Mutating a minibinder against Legionella hemin binding protein

The target is hemin binding protein from Legionella: MTAKIISAALLFSLSQISFSAPEKPNNCPTVAALQGVGINFMHKDGDIWYGSVASVNFDTNETWSLVIGEFKAKHEKDAQAKANEALSSLTLTQGPLPFNMNGKDSWVCLYKDQSGHLASAVTPSMDVASLAKQIRF

The starting binder is a 93-residue miniprotein: MKLSEEERRRVRELKRIIREELRKLEKNGPDLEAFERIKEALKEILSILGLETLAEELERIKRRVKNDPESLEQGLALVFLIMFYVFFRPQNQ

The two are predicted to dock like this:
Amino acid sequence: MTAKIISAALLFSLSQISFSAPEKPNNCPTVAALQGVGINFMHKDGDIWYGSVASVNFDTNETWSLVIGEFKAKHEKDAQAKANEALSSLTLTQGPLPFNMNGKDSWVCLYKDQSGHLASAVTPSMDVASLAKQIRF
Amino acid sequence: MKLSEEERRRVRELKRIIREELRKLEKNGPDLEAFERIKEALKEILSILGLETLAEELERIKRRVKNDPESLEQGLALVFLIMFYVFFRPQNQ
Repeated sequence: MTAKIISAALLFSLSQISFSAPEKPNNCPTVAALQGVGINFMHKDGDIWYGSVASVNFDTNETWSLVIGEFKAKHEKDAQAKANEALSSLTLTQGPLPFNMNGKDSWVCLYKDQSGHLASAVTPSMDVASLAKQIRF
Repeated sequence: MKLSEEERRRVRELKRIIREELRKLEKNGPDLEAFERIKEALKEILSILGLETLAEELERIKRRVKNDPESLEQGLALVFLIMFYVFFRPQNQ
């Protein structure tokens, strides 16, 4: 019985650490900083594609992930071209906003391009081990 | 967490529904009806996967859009972020 109580307390302590909120960023990444890094990965789900940047500070003190999408395309080259075009005309629309990423307190900056495609930068960066790997169904 | 064959089939079906709505949004721009269909399908996926904290966040997004319809694009962007996280995360997170 004593060992179960100690184990529960340790798990609770780790959960508390996971729920600690980072300080609100002073600024969202500028669009110029996003453009300077570019879109590193393309992710496919059917004929729908997302672009991403896994873990980059951009022009801030925080480490962000960026997601941009979605794009209909048959091939990765076409999806990459659409993501690059969307990146070229982004504007910041809102943020930093608080957001709970599956129990992890985070901050999100929202952007849109001239055609209505959407992008989000989130800090702390998402733990997406191997951004090329999908949940298989 | 290991899904049953039936749960895997249901998730695949729900993802097809979401893709169809995403195609409409990409073609036609933001649409509240598509937002609601995507949200409901995603909520069911989150329930199947046991991701209750994200389901709660999804409901907060729905309330924000209901209370401020001008926030539809921001709501969609947050829904897309959840979808990306769920669809491309490691299995053992």

Nothing here rests on measurement; structures and outcomes alike are computed predictions.

Trial 1 combines Ala34→Asp, Gln74→Ala and Tyr85→Leu in the binder. Ala34, in helix 2, makes no lasting contact. In helix 4, Gln74 lies against target Gln94 and Leu110, while Tyr85 covers target Met101 and hydrogen-bonds to Asn102. Predicted binding is greatly reduced, so the starting design remains the parent sequence. The variant cannot be placed reliably on the target. Trimming two interface side chains is a plausible cause, though their effects cannot be separated.

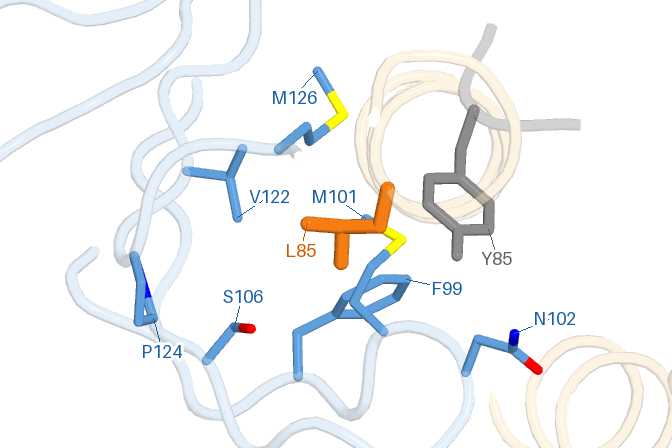
Tyr85→Leu overlaid on the parent's pose near target Met101 and Asn102, with the old side chain gray, the new one orange and target residues blue. Dashes in these pictures mark polar contacts in a single prediction; the description keeps to bonds found in a majority of the models.

Trial 2 makes Arg8→Met, Glu57→Trp and Phe88→Lys. Arg8 grazes target Phe137, Glu57 in helix 3 meets target Phe99 and Asn100, and Phe88 in helix 4 sits among target His43, Lys44, Tyr50 and Gln134. The modelled interaction gets much weaker, with no dependable binding geometry. A lysine beside target Lys44 may be unwelcome, as may the bulky tryptophan.

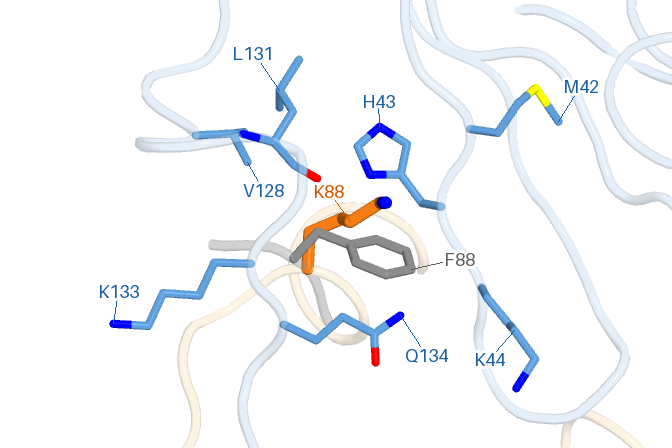
Phe88→Lys overlaid on the parent's pose near target His43, Lys44 and Gln134.

Trial 3 brings Arg19→Lys, Arg23→Pro and Val86→Ile. The arginines, in helix 1, form salt bridges with target Asp45 and Asp47 respectively, and Val86 brushes target Ile135. The set is predicted to impair binding severely. Lys19 keeps its bridge, but Pro23 loses contact and, lacking a backbone amide hydrogen, probably disturbs the helix too.

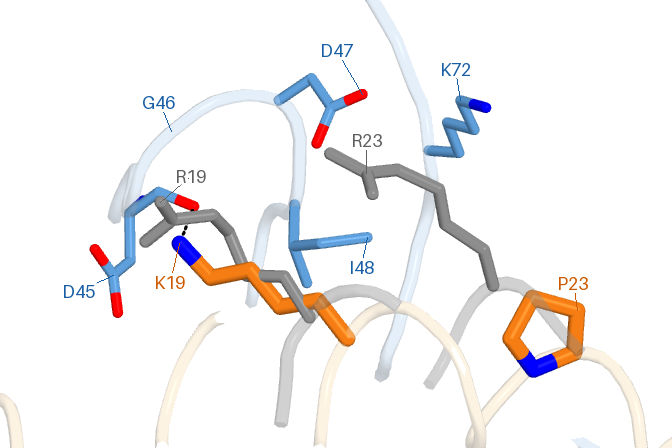
Arg19→Lys and Arg23→Pro beside target Asp45, Asp47 and Ile48.

Trial 4 tests Met1→His, Glu26→Arg and Met83→Thr. Met1 has no steady partner, Glu26 in helix 1 just reaches target Glu70, Lys72, Lys82 and His117, and Met83 skims target Tyr50. Predicted binding is improved, and all three mutations enter the parent sequence. Arg26 rests on target Gly116 and His117, and binder Gln74 gains a hydrogen bond to target Gln94. His1 and Thr83 add no contacts, so arginine's longer reach is a reasonable but untested explanation.

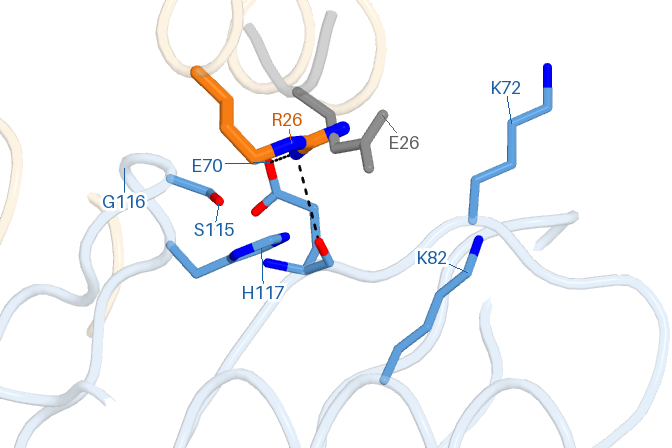
Glu26→Arg near target Glu70, Gly116 and His117.

Trial 5 introduces Leu3→Met, Arg19→Glu and Phe88→Tyr. Leu3 is now free of the target, Arg19 pairs with target Asp45, and Phe88 contacts target His43, Lys44, Asp45 and Tyr50. The modelled interaction gets weaker. Met3 finds target Phe137 and Tyr88 retains target His43 and Tyr50, but Glu19 lies close to target Asp45 and Glu70. Exchanging a salt bridge for repulsion likely contributes.

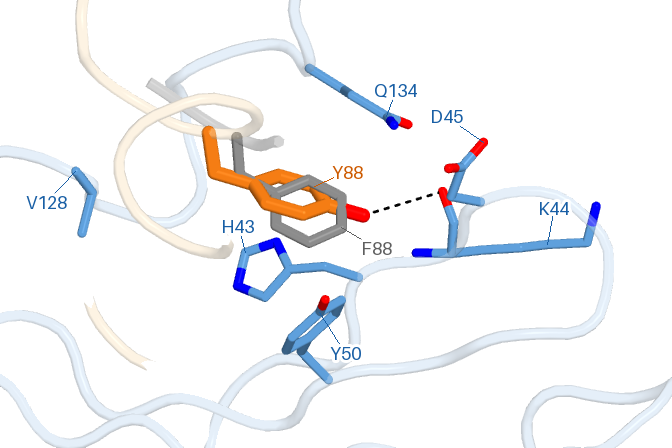
Phe88→Tyr among target His43, Tyr50 and Gln134.

Trial 6 makes Leu22→Gly, Arg23→Tyr and Phe88→Leu. Leu22 leans on target Glu70, which Arg23 only brushes, and Phe88 occupies the patch around target His43. Predicted binding is reduced. Neither Gly22 nor Tyr23 holds a contact, and Leu88 reaches only target His43 and Leu131. Both the lost aromatic surface and a flexible glycine within helix 1 could be costly.

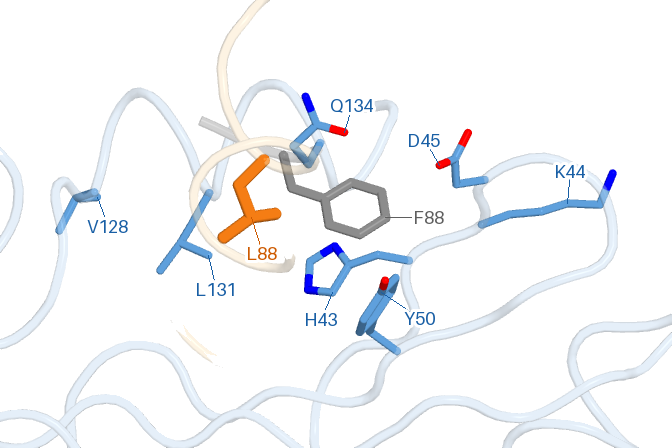
Phe88→Leu with target His43, Tyr50 and Leu131.

Trial 7 takes Tyr85→Leu alone, replacing the ring that lies on target Met101 and Asn102 and hydrogen-bonds to the latter. This is predicted to impair binding greatly. Leu85 still touches target Met101 but no longer Asn102. Hydrophobicity alone seems insufficient here, and the site probably needs tyrosine's length and flat face. This mutation could also account for much of trial 1.

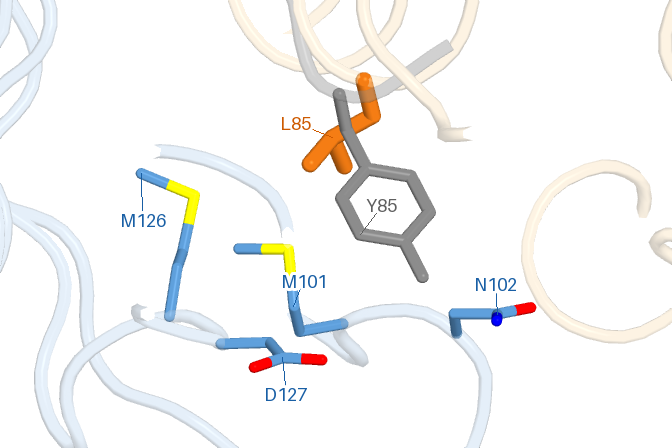
Tyr85→Leu beside target Met101, Asn102 and Met126.

Trial 8 combines Arg8→Met, Phe80→His and Leu81→Phe. Arg8 has no steady contact. In helix 4, Phe80 covers target Tyr50, Val67, Ile68, Gly69 and Leu118, and Leu81 nestles among target Phe99, Met101, Val108, Ser120, Val122 and Met126. The modelled interaction weakens. His80 gains hydrogen bonds to target Tyr50, Gly69 and Glu70, but Phe81 exchanges target Val108 for Val67, and binder Tyr85 leaves target Asn102. Perhaps the larger residue at 81 alters how the helix seats.

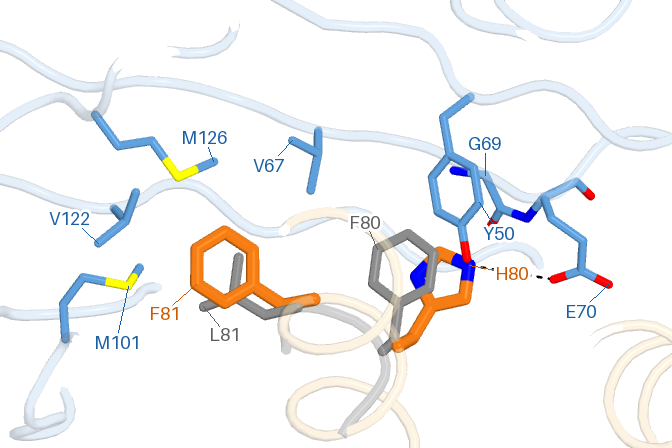
Phe80→His and Leu81→Phe with target Tyr50, Val67, Gly69 and Met101.

Trial 9 is the single mutation Leu76→Val, at a helix 4 position that only grazes target Leu118. Predicted binding improves, and Val76 joins the parent sequence. Valine makes the same glancing contact, and the only addition is distant, between binder Pro90 and target Val128. The contacts do not really explain this result.

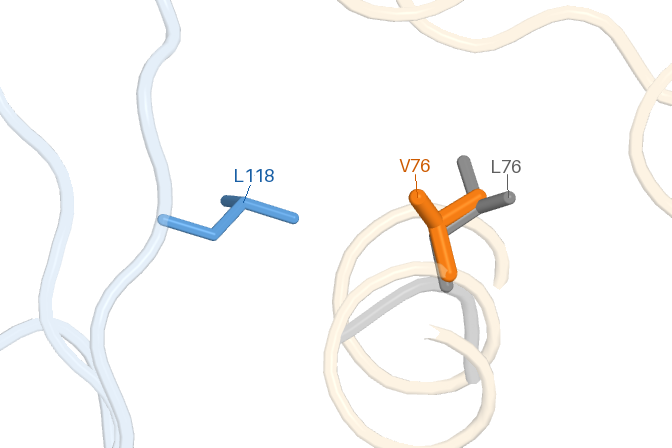
Leu76→Val next to target Leu118.

Trial 10 tries Arg26→Glu, Gln74→Glu and Tyr85→Leu. Arg26 lies on target Gly116 and His117, Gln74 on target Gln94 and Leu97, and Tyr85 on target Met101 and Asn102. The modelled interaction becomes far weaker. Glu26 hydrogen-bonds to target His117 and Glu74 preserves its predecessor's contacts, but Leu85 again misses target Asn102, and binder Leu81 loses target Met101 and Met126. Given trial 7, removing the tyrosine may be explanation enough.

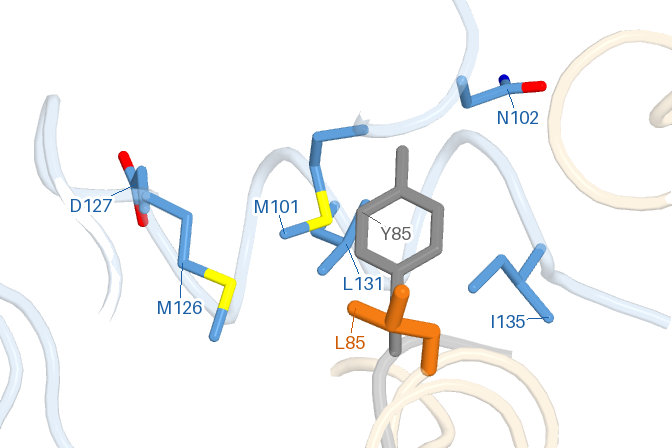
Tyr85→Leu near target Met101, Asn102 and Leu131.

Trial 11 makes Ala77→Gly, Phe80→His and Arg89→Ala. Ala77 touches target Leu110, Phe80 spans the surface by target Tyr50 and Gly69, and Arg89, just past helix 4, skims target Asp127 and Ala129. Together they are predicted to improve binding, and all pass into the parent sequence. His80 keeps much of the ring packing while hydrogen-bonding to target Tyr50 and the Gly69 backbone. Gly77 and Ala89 make only faint contacts, and binder Leu78 gains target Val108. Histidine plausibly suits this partly polar site, though it cannot take sole credit. Its presence here shifts suspicion in trial 8 toward Leu81→Phe.

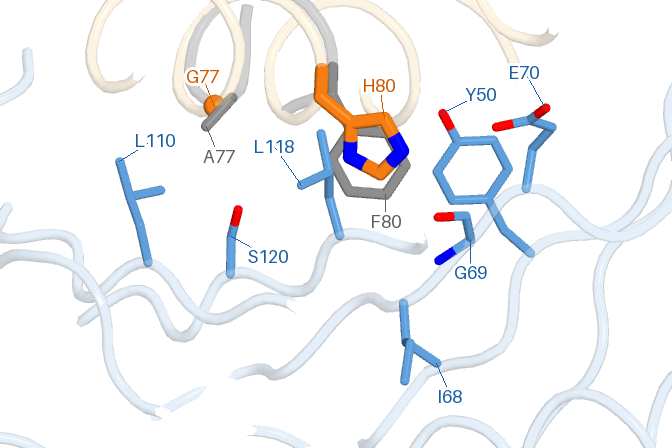
Phe80→His and Ala77→Gly with target Tyr50, Gly69, Leu110 and Leu118.

Trial 12 brings Arg19→Tyr, Ile82→Leu and Phe88→Met. Arg19 bridges target Asp45 and Asp47, Ile82 touches target Phe99, and Phe88 lies across target His43, Lys44, Asp45, Tyr50 and Leu131. Predicted binding is essentially unchanged, and the parent sequence stays. The binder shifts, with Tyr19 hydrogen-bonding to target Asp45, Leu82 keeping target Phe99, and Met88 retaining target His43 and Tyr50. New packing by binder Leu51 and Ile61 may offset the lost salt bridges and the hydrogen bonds given up by binder His80 and Tyr85.

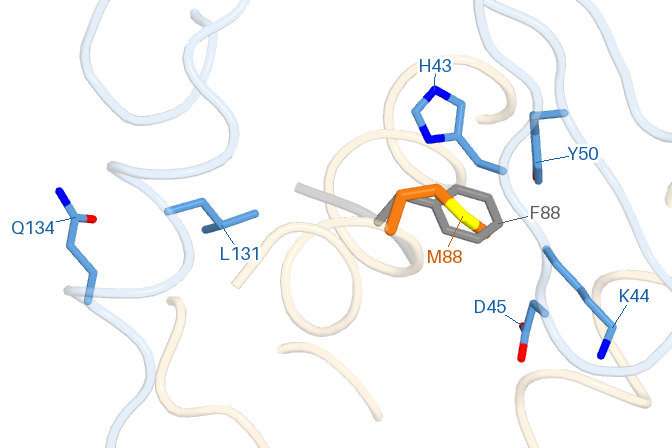
Phe88→Met among target His43, Lys44 and Tyr50.

Trial 13 alters helix 4 with Ile82→Trp, Phe84→Ile and Phe87→His. Ile82 meets target Phe99, Phe87 meets target Asp45, and Phe84 is surrounded by target His43, Tyr50, Val67, Met126 and Leu131. Predicted binding is sharply reduced, and no trustworthy complex emerges. Isoleucine may underfill the space around position 84, while tryptophan may crowd its neighbours.

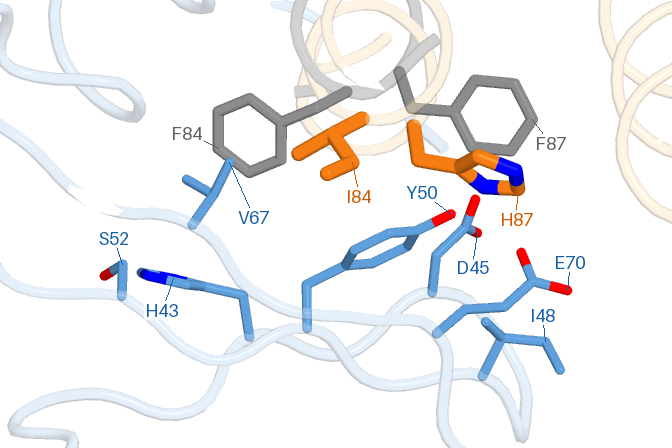
Phe84→Ile and Phe87→His near target His43, Asp45, Tyr50 and Val67.

Trial 14 changes only Gln91→Lys, in the binder's tail, where glutamine has no regular partner. The modelled interaction stays about as strong, and the mutation is not kept. Lys91 finds no partner either, which likely explains the indifference, although binder Arg8 and Lys15 now touch target Phe137.

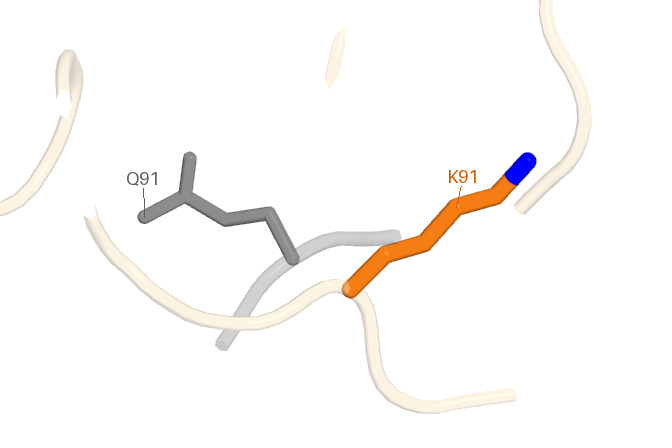
Gln91→Lys, with no target residue close enough to show.

Trial 15 combines Leu22→Met, Arg23→Tyr and Leu81→Ala. Leu22 and, more faintly, Arg23 touch target Glu70, while Leu81 sits among target Phe99, Met101, Val108, Ser120 and Val122. The mutations are predicted to impair binding heavily. All three new side chains scarcely reach the target, and binder His80 loses its hydrogen bond to target Tyr50. Alanine probably leaves a gap in the hydrophobic centre of the interface.

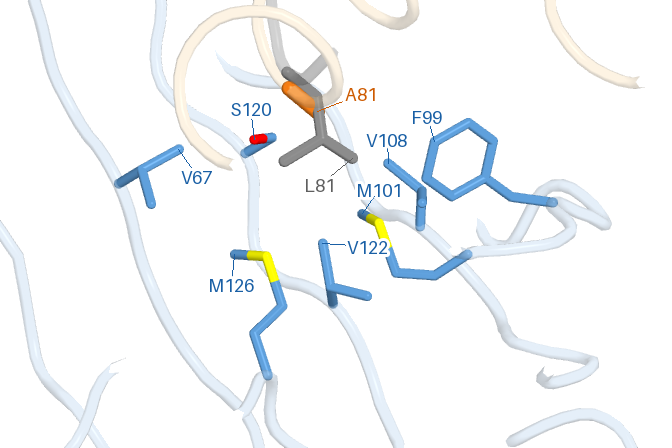
Leu81→Ala among target Phe99, Met101, Val108 and Val122.

Trial 16 makes Leu22→Gln alone, where leucine rests against target Glu70. Predicted binding is about the same, so the parent sequence keeps leucine. Gln22 maintains that contact and hydrogen-bonds to target Tyr50, while binder His80 loses its bond to the same tyrosine. One polar contact appears simply to replace another.

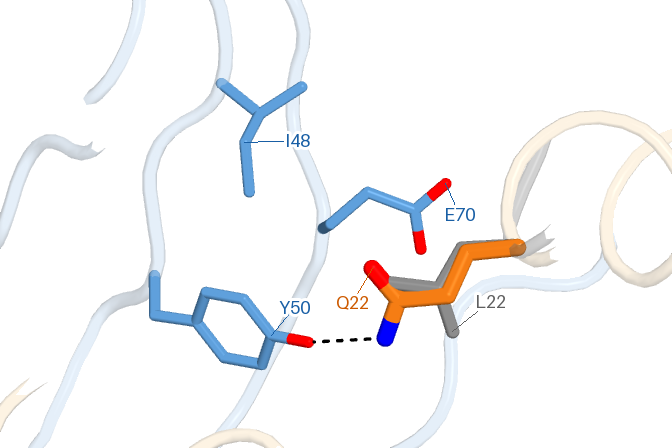
Leu22→Gln beside target Ile48, Tyr50 and Glu70.

Trial 17 tests Thr53→Gln, His80→Tyr and Phe88→Val. Thr53 in helix 3 lies on the target's Asn102–Gly103 loop, His80 bonds to target Tyr50 and Gly69, and Phe88 covers the patch around target His43. The modelled interaction gets weaker. Gln53 adds a hydrogen bond to the target Gly103 backbone, but Tyr80 loses target Tyr50 and Val88 touches only target His43. Since methionine at 88 was tolerated in trial 12, valine may be too short, though the bulkier ring at 80 could also matter.

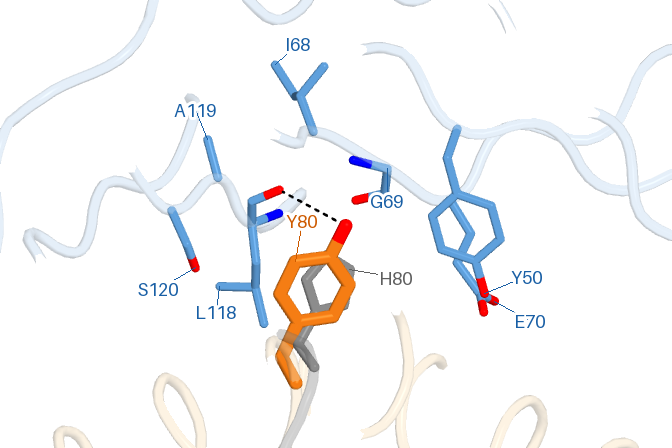
His80→Tyr with target Tyr50, Gly69 and Leu118.

Trial 18 introduces Arg26→Glu, Gln74→Glu and Leu81→Phe. Arg26 now forms a salt bridge with target Glu70, Gln74 hydrogen-bonds to target Gln94, and Leu81 fills the site by target Phe99 and Val108. Predicted binding is greatly reduced, and the binder's position becomes uncertain. Repulsion from target Glu70 and crowding at binder position 81 are both plausible causes.

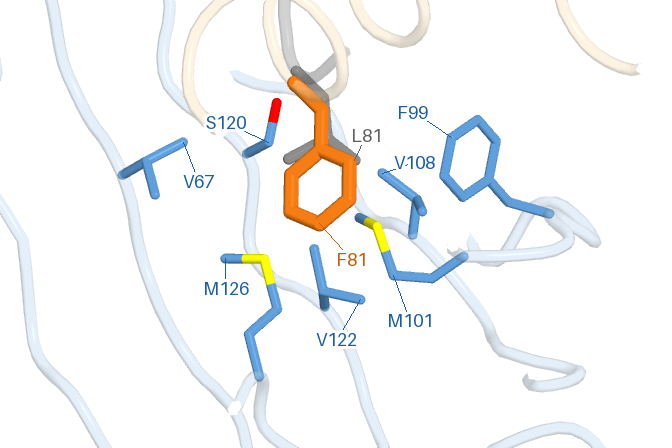
Leu81→Phe overlaid on the parent's pose near target Phe99, Met101 and Val108.

The best design overall is the one from trial 11, carrying Met1→His, Glu26→Arg, Leu76→Val, Ala77→Gly, Phe80→His, Met83→Thr and Arg89→Ala. Its predicted binding is greatly improved over the start, and its interface is modelled with confidence.

Its sequence is: HKLSEEERRRVRELKRIIREELRKLRKNGPDLEAFERIKEALKEILSILGLETLAEELERIKRRVKNDPESLEQGVGLVHLITFYVFFAPQNQ

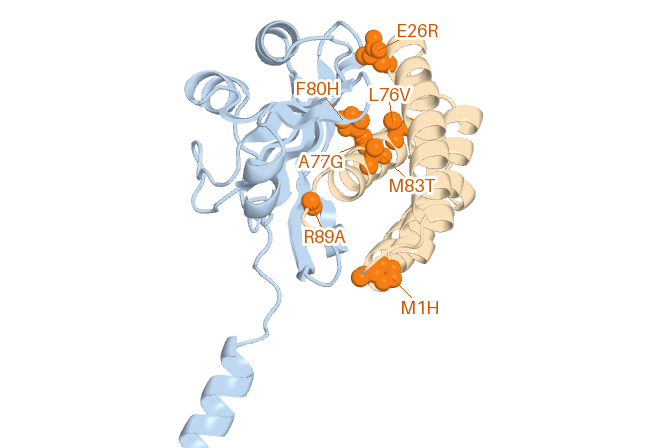
The whole final complex, with the target pale blue, the binder pale orange and side chains that differ from the start as orange spheres.

The predictions favor a binder that lays a largely hydrophobic helix 4 across the target's strands. The clearest evidence is for binder Tyr85, against target Met101 and Asn102, where leucine alone is very damaging. Evidence from combined mutations supports a medium aliphatic side chain at binder position 81, among target Phe99, Val108 and Val122, and phenylalanines at binder positions 84 and 88, near target His43 and Tyr50. Methionine at 88 is tolerated in one combination. Binder Leu78 and Ile82 complete the packing on target Phe99.

Around this core, the models favor polar partners: binder His80 for target Tyr50 and the Gly69 backbone, binder Gln74 for target Gln94, and binder Arg19 and Arg26 for the target's acidic Asp45, Asp47 and Glu70. Valine is preferred to leucine at binder position 76 for reasons that remain unclear, while position 22 accepts glutamine and position 91 lysine. The predictions argue against glutamate facing the acidic patch, proline within helix 1, alanine or phenylalanine at binder position 81, and short or charged replacements for binder Phe88, bearing in mind that each was tested only alongside other mutations.